# Reshaping a nanobody against an ArsC family protein

A cysteine sits on a strand of an ArsC family protein from Bacteriovoracales, with valines nearby and charged loops around it. Our nanobody is modelled against this site.

Target sequence: MYTMYGIKNCDTVKKAMKELESKNIAFDFFDFKKEVPSKEKILEWKKAMGEWPVNTKGRTYKIIKDDFEAATDAGKITLITENLSAVKRPILEKKGKVVCFGFDKTVYGEL

Starting nanobody: DVQLVESGGGLVQPGGSLRLSCAASESIAGVANLAWYRQGPGEQRELVAVIYDDGFTIYADSVKGRFTISRDNAKNMVYLLMSNLRPEDTAVYYCNRLGGDPWGQGTQVTVSS

The predicted pose of the binder on its target:
Amino acid sequence: MYTMYGIKNCDTVKKAMKELESKNIAFDFFDFKKEVPSKEKILEWKKAMGEWPVNTKGRTYKIIKDDFEAATDAGKITLITENLSAVKRPILEKKGKVVCFGFDKTVYGEL
Amino acid sequence: DVQLVESGGGLVQPGGSLRLSCAASESIAGVANLAWYRQGPGEQRELVAVIYDDGFTIYADSVKGRFTISRDNAKNMVYLLMSNLRPEDTAVYYCNRLGGDPWGQGTQVTVSS
């Protein structure tokens, strides 16, 4: 049971979806445009990554960077939920366990 | 945040062996995956190997059978044992998690006669 989190119109997410479809792998899609991930999920991702799951080279992160770096952990979670375009995308989970942050063809090829 | 610092690179002859080390600043016990990447001269950074917290590993085709990734959660270390090295393995090697943004300085591996 796979779940992919992201924004459908993102090129990287499209590549990831296409890769799973080509391998006939069924997955649910959590669309950040339709739903906001829970605080608990964001914290699970932080632990799984060993850092906050944000794309620090992305446009959205650069806009919120000073606020994000100055914020408490609670403030960081709020900023993430308000700026989901800053989240590393896609996030792929299998049975609730993170398989991959972002798209990597080698990792996806081995699924 | 877990910071990762690479070491152990050097100059080796073709066919030689080298072990790279990646030291983590904090516990890696809950980190889902850790990886080695490399970037050769004029090339884009490419994935070399991944190790998951349950011990599962993935290797790039170019290194299968020659490289071994391992992690020691008690020591907060990730290793890459490289064997039967070839000139095309020459690169700066980086340790990161899959999808990690900040990159360390890396460690240079040069395979040359």

All structures and binding effects here are computed, not measured. Numbering runs sequentially along each chain rather than following an antibody scheme. Each mutant is compared with the best design so far, the reference.

## Gly99Asn

Problem: In CDR3, binder Gly99 hydrogen-bonds through its backbone to target Lys88. Does Gly99Asn improve or worsen binding?

Solution: It improves predicted binding and becomes the reference. Asparagine keeps that bond and adds hydrogen bonds to the backbone of target Phe101 and Phe103, probably anchoring the loop, although binder Asp53 loses its salt bridge to target Lys97.

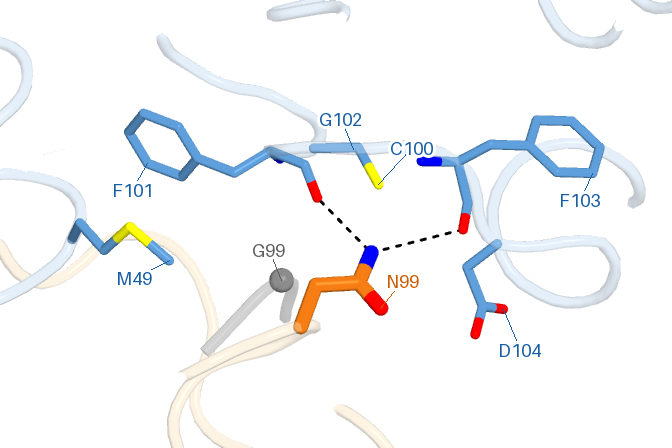
Gly99Asn, with the old residue gray, the new orange, and target residues including Phe101 and Phe103 blue. Here and below, any dashes link polar atoms that lie close in one sampled model; the text counts only contacts that most of the models share.

## Gly30Ile and Asn99Ile

Problem: Binder Gly30, in CDR1, grazes target Lys47 and Ala48, while binder Asn99 makes the bonds just described. Do Gly30Ile and Asn99Ile together compromise recognition?

Solution: Yes, predicted recognition suffers severely, and no reliable pose emerges. Isoleucine cannot reproduce the amide's hydrogen bonds, but either swap could be responsible.

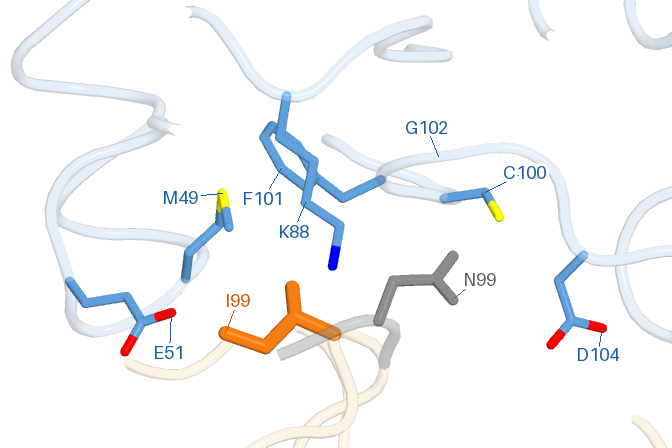
Asn99Ile with target Lys88, Phe101 and Gly102.

## Asn33Leu and Arg97Lys

Problem: Binder Asn33, in CDR1, hydrogen-bonds to target Val99's backbone. Binder Arg97, in CDR3, bonds to the backbone of target Met49 and Gly50 and pairs with Glu51. With Asn33Leu and Arg97Lys, is affinity lost or gained?

Solution: The mutant gains predicted affinity, and both swaps are carried forward. Leucine rests against target Val99 and Cys100, while lysine keeps the salt bridge without the backbone bonds. Nonpolar packing on the strand may help, though neither swap can be credited alone.

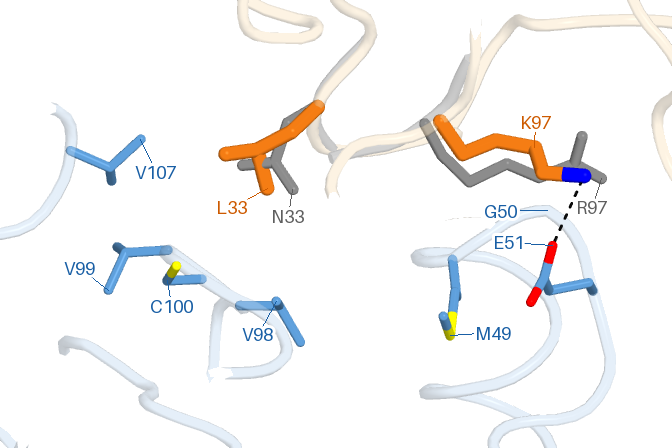
Arg97Lys and Asn33Leu with target Gly50, Glu51, Val99 and Cys100.

## Val31Ile

Problem: Binder Val31, in CDR1, only brushes the target from Lys47 to Gly50. What verdict would you give Val31Ile?

Solution: Neutral; predicted binding is flat, so valine stays. Isoleucine reaches target Gly50, but that small contact apparently adds little.

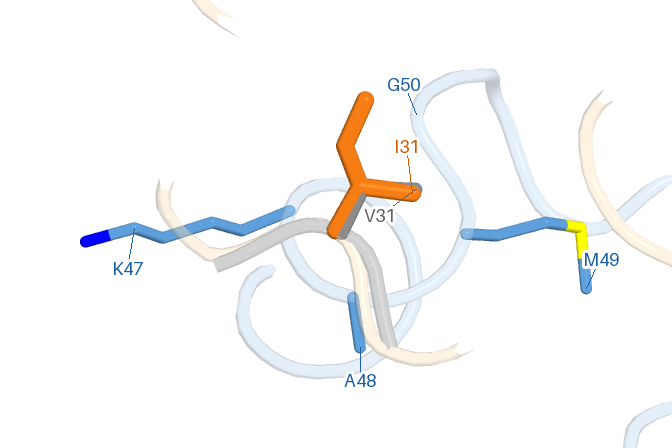
Val31Ile with target Lys47 through Gly50.

## Leu33Val

Problem: Binder Leu33 lies against target Val99 and Cys100. Does Leu33Val favour or disfavour binding?

Solution: It strongly disfavours modelled binding, leaving no trustworthy pose. Valine is shorter and branches nearer the backbone, so it may miss the strand that both leucine and asparagine reach.

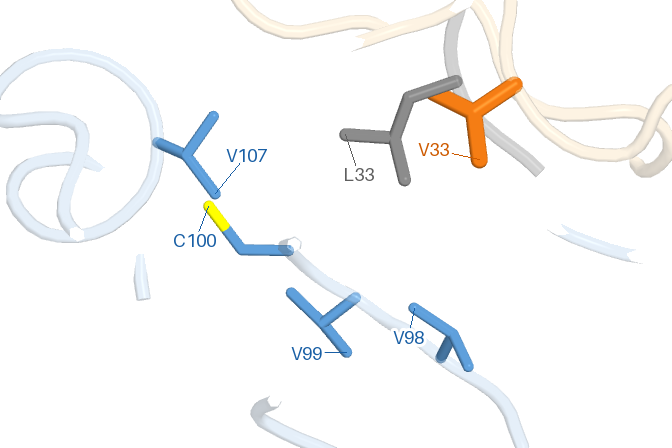
Leu33Val with target Val98, Val99, Cys100 and Val107.

## Asn99Leu

Problem: Binder Asn99 now hydrogen-bonds to target Lys88 and the backbone of Phe101. Is Asn99Leu likely to harm binding?

Solution: Yes, it is predicted to be harmful. Leucine keeps the backbone bond to target Lys88 and touches Gly102, but loses the Phe101 bond, and binder Leu98 leaves target Val107. Since the side chains are similar in size, the amide's polarity probably matters.

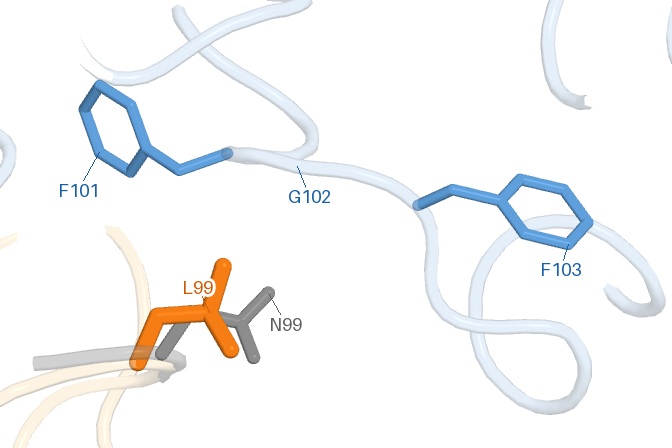
Asn99Leu with target Phe101, Gly102 and Phe103.

## Tyr52Phe and Leu98Phe

Problem: Binder Tyr52, in CDR2, leans on target Val99 and hydrogen-bonds to its backbone. Binder Leu98, in CDR3, meets target Val107. Do Tyr52Phe and Leu98Phe improve or worsen binding?

Solution: They greatly worsen predicted binding, and the nanobody cannot be placed with confidence. The missing hydroxyl, the bulkier ring in CDR3, or both could explain it.

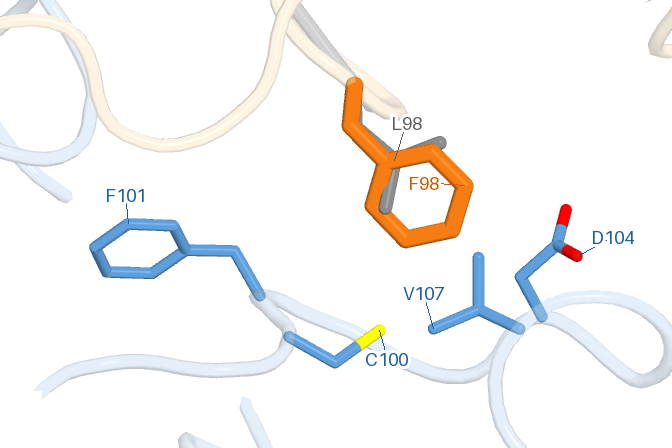
Leu98Phe laid onto the earlier pose, with target Cys100, Phe101, Asp104 and Val107.

## Ala32Tyr

Problem: Binder Ala32, in CDR1, touches target Ala48 and Val98 and shares a backbone hydrogen bond with the former. Does Ala32Tyr compromise recognition?

Solution: Yes, modelled recognition is badly compromised. Tyrosine keeps those contacts and reaches target Lys97, which regains its salt bridge. However, binder Val2 loses its packing against target Gly50, and binder Asp101 its backbone bond to target Glu51. The ring may tilt the nanobody away from that loop.

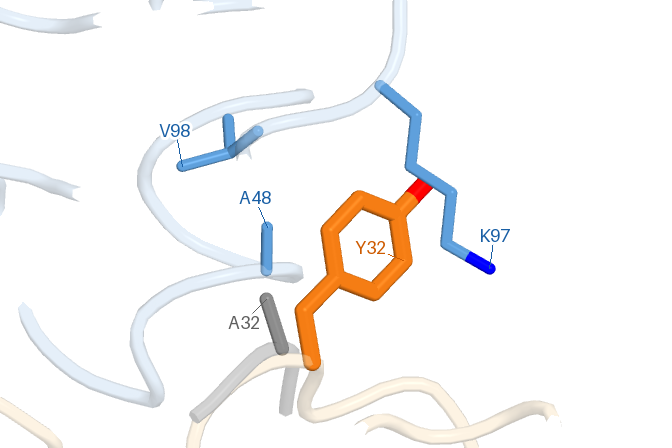
Ala32Tyr with target Ala48, Lys97 and Val98.

## Val31Gln

Problem: Return to binder Val31, which skims target Lys47 through Gly50. Does the Val31Gln mutant lose or gain affinity?

Solution: It loses a great deal of predicted affinity. Glutamine meets target Gly50, and binder Asp53 and Asp54 pair with target Lys97, but binder Val2 and Asp101 lose the same contacts as with Ala32Tyr. Perhaps CDR1 needs a nonpolar residue here, such as valine or isoleucine, to hold its shape.

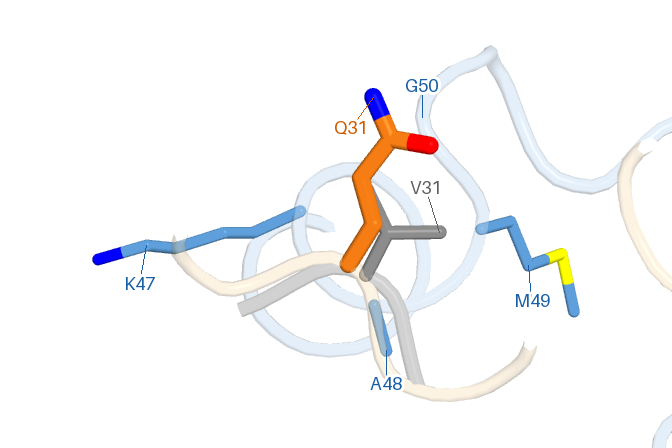
Val31Gln with target Lys47 through Gly50.

## Gly30Asp

Problem: Binder Gly30 scarcely contacts target Lys47 and Ala48. What is your verdict on Gly30Asp?

Solution: Neutral; computed binding hardly moves, and glycine stays. Aspartate lies against target Lys47 without forming a salt bridge. Elsewhere, binder Asp53 pairs with target Lys97 while binder Ala32 leaves target Val98, so gains and losses may cancel.

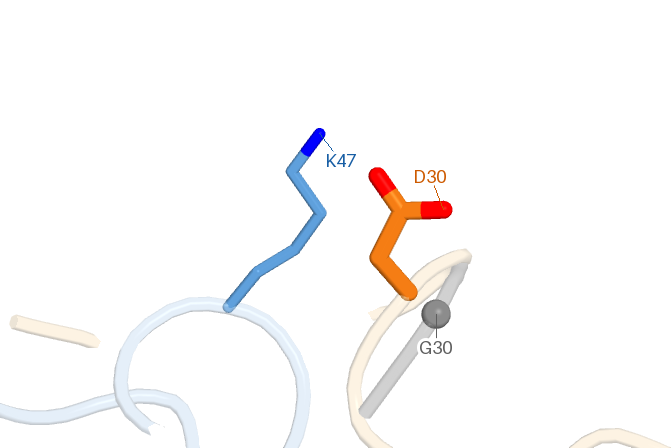
Gly30Asp with target Lys47.

## Ile58Asn

Problem: Binder Ile58, in CDR2, sits against Thr106, Val107 and Glu110 on a target helix. Does Ile58Asn favour or disfavour binding?

Solution: It heavily disfavours predicted binding, with no dependable pose. A polar amide is probably a poor cover for the helix's nonpolar patch.

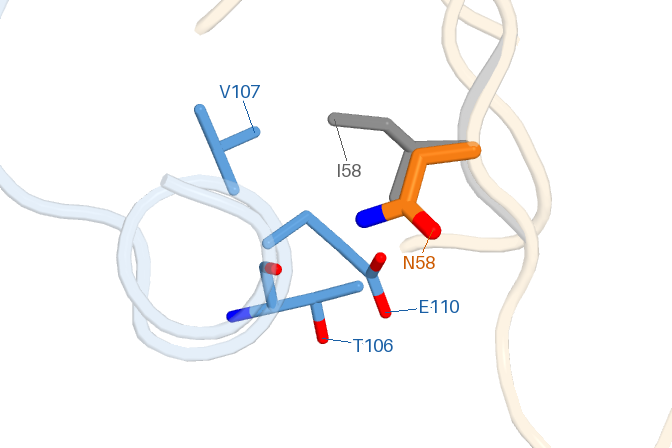
Ile58Asn laid onto the earlier pose, with target Thr106, Val107 and Glu110.

## Phe56Arg

Problem: Binder Phe56, in CDR2, has no lasting contact with the target. Is Phe56Arg likely to be harmful?

Solution: No, it is predicted to be beneficial, and this mutant becomes the reference. Arginine finds no consistent partner either, so the contacts do not explain the gain.

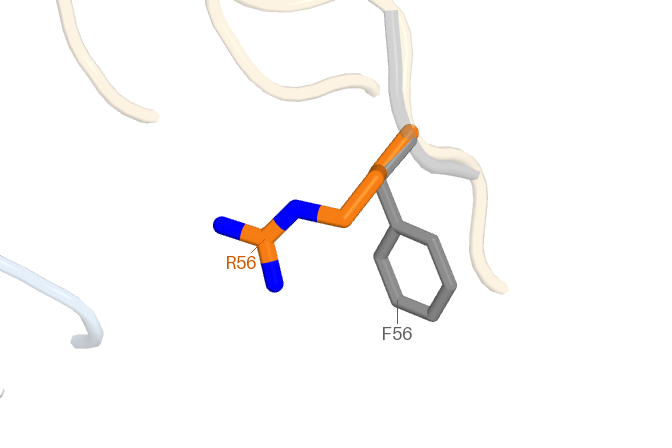
Phe56Arg, with no target residue near enough to draw.

## Leu33Phe and Val50Ile

Problem: Binder Leu33 covers target Val99 and Cys100, and binder Val50, in CDR2, grazes target Val107. Do Leu33Phe and Val50Ile improve or worsen binding?

Solution: They sharply worsen modelled binding. Phenylalanine spreads across target Val98 to Phe101, while the new isoleucine still only grazes Val107. Binder Tyr52 and Ile58 lose their packing against target Val99 and Val107, respectively. Added bulk from either swap may push these neighbours away.

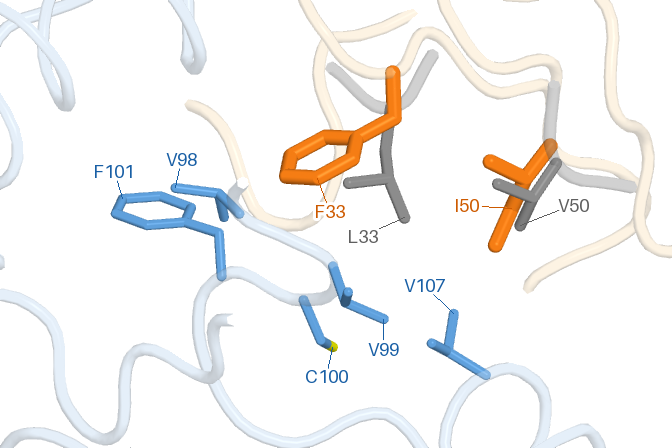
Leu33Phe and Val50Ile with target Val98 through Phe101 and Val107.

## Gly100His

Problem: Binder Gly100, in CDR3, lightly touches target Met49, Glu51 and Lys88. Does Gly100His compromise recognition?

Solution: Yes, predicted recognition is compromised. Histidine hydrogen-bonds to target Glu51, but binder Asp1 stops packing there, and binder Val2 and Lys97 stop packing against target Gly50. Glycine's small size may let these neighbours settle.

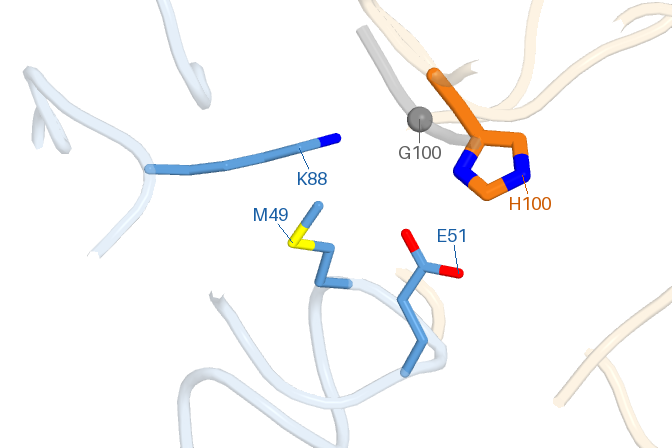
Gly100His with target Met49, Glu51 and Lys88.

## Ile58Asp

Problem: Consider binder Ile58 again, against target Thr106, Val107 and Glu110. Does Ile58Asp lose or gain affinity?

Solution: Predicted affinity falls steeply, and no convincing pose appears. Like asparagine, aspartate removes nonpolar surface, the likely shared cause. Its charge may also repel target Glu110.

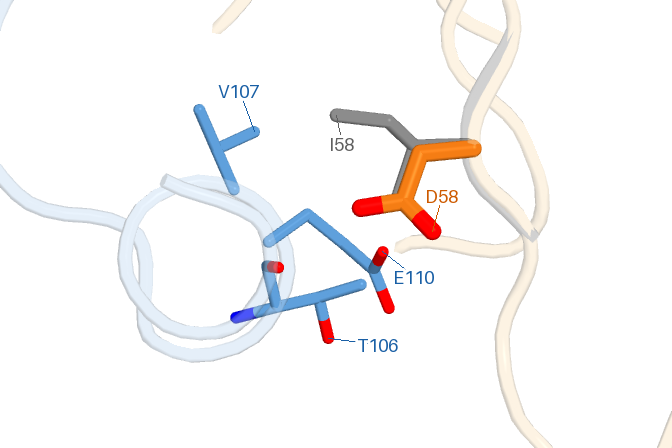
Ile58Asp laid onto the earlier pose, with target Thr106, Val107 and Glu110.

## Asp101Tyr

Problem: Binder Asp101, in CDR3, forms salt bridges with target Lys57 and Lys88, and its backbone bonds to the like-charged target Glu51. What verdict would you give Asp101Tyr?

Solution: Neutral; expected binding is about level, so aspartate stays. Tyrosine keeps the backbone bond and rests on target Lys57. New packing and relief from repulsion may offset the lost salt bridges.

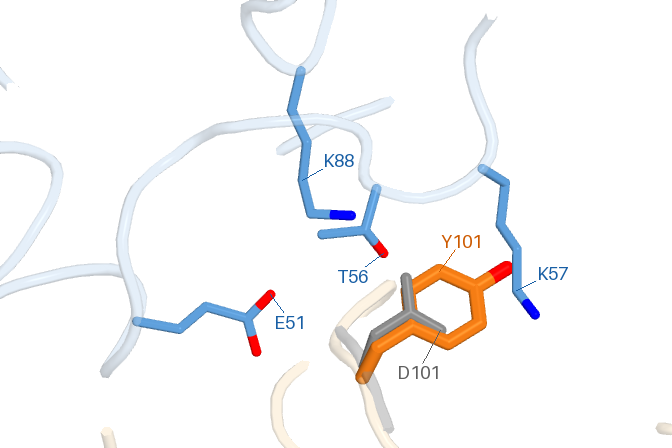
Asp101Tyr with target Glu51, Thr56, Lys57 and Lys88.

## Asn33Leu, Phe56Arg, Arg97Lys and Gly99Asn together

The best design carries these four swaps. It is predicted to bind far better than the start, with a confidently modelled interface.

Final sequence: DVQLVESGGGLVQPGGSLRLSCAASESIAGVALLAWYRQGPGEQRELVAVIYDDGRTIYADSVKGRFTISRDNAKNMVYLLMSNLRPEDTAVYYCNKLNGDPWGQGTQVTVSS

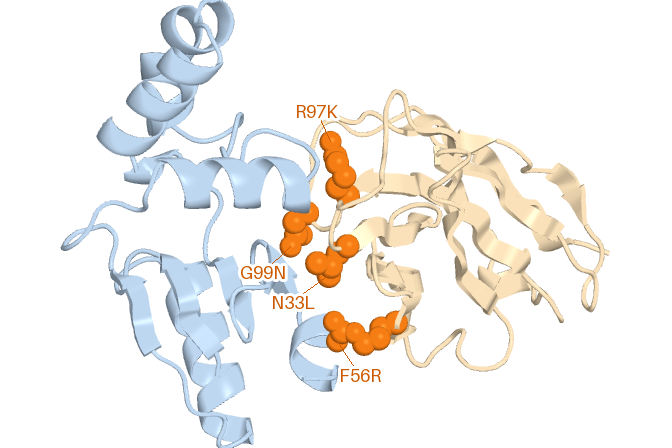
The final complex, target pale blue and binder pale orange, with side chains changed from the start as orange spheres.

So what does this target want? Along its strand at Val99 and Cys100 and its helix at Val107, the predictions favour closely fitted, largely nonpolar side chains, notably binder Leu33 and Ile58. Binder Tyr52 and Leu98 also look worth keeping, though they are changed only as a pair.

At the target's loops, the predictions favour polar partners: an amide at binder position 99 for the backbone near target Phe101, and a positive charge retained at binder position 97 for target Glu51. They also prefer small residues at binder positions 32 and 100, valine or isoleucine at 31 and, for unclear reasons, arginine at 56.

They argue against asparagine or aspartate at binder position 58, valine at 33, a nonpolar replacement at 99, and bulk that adds contacts at its neighbours' expense.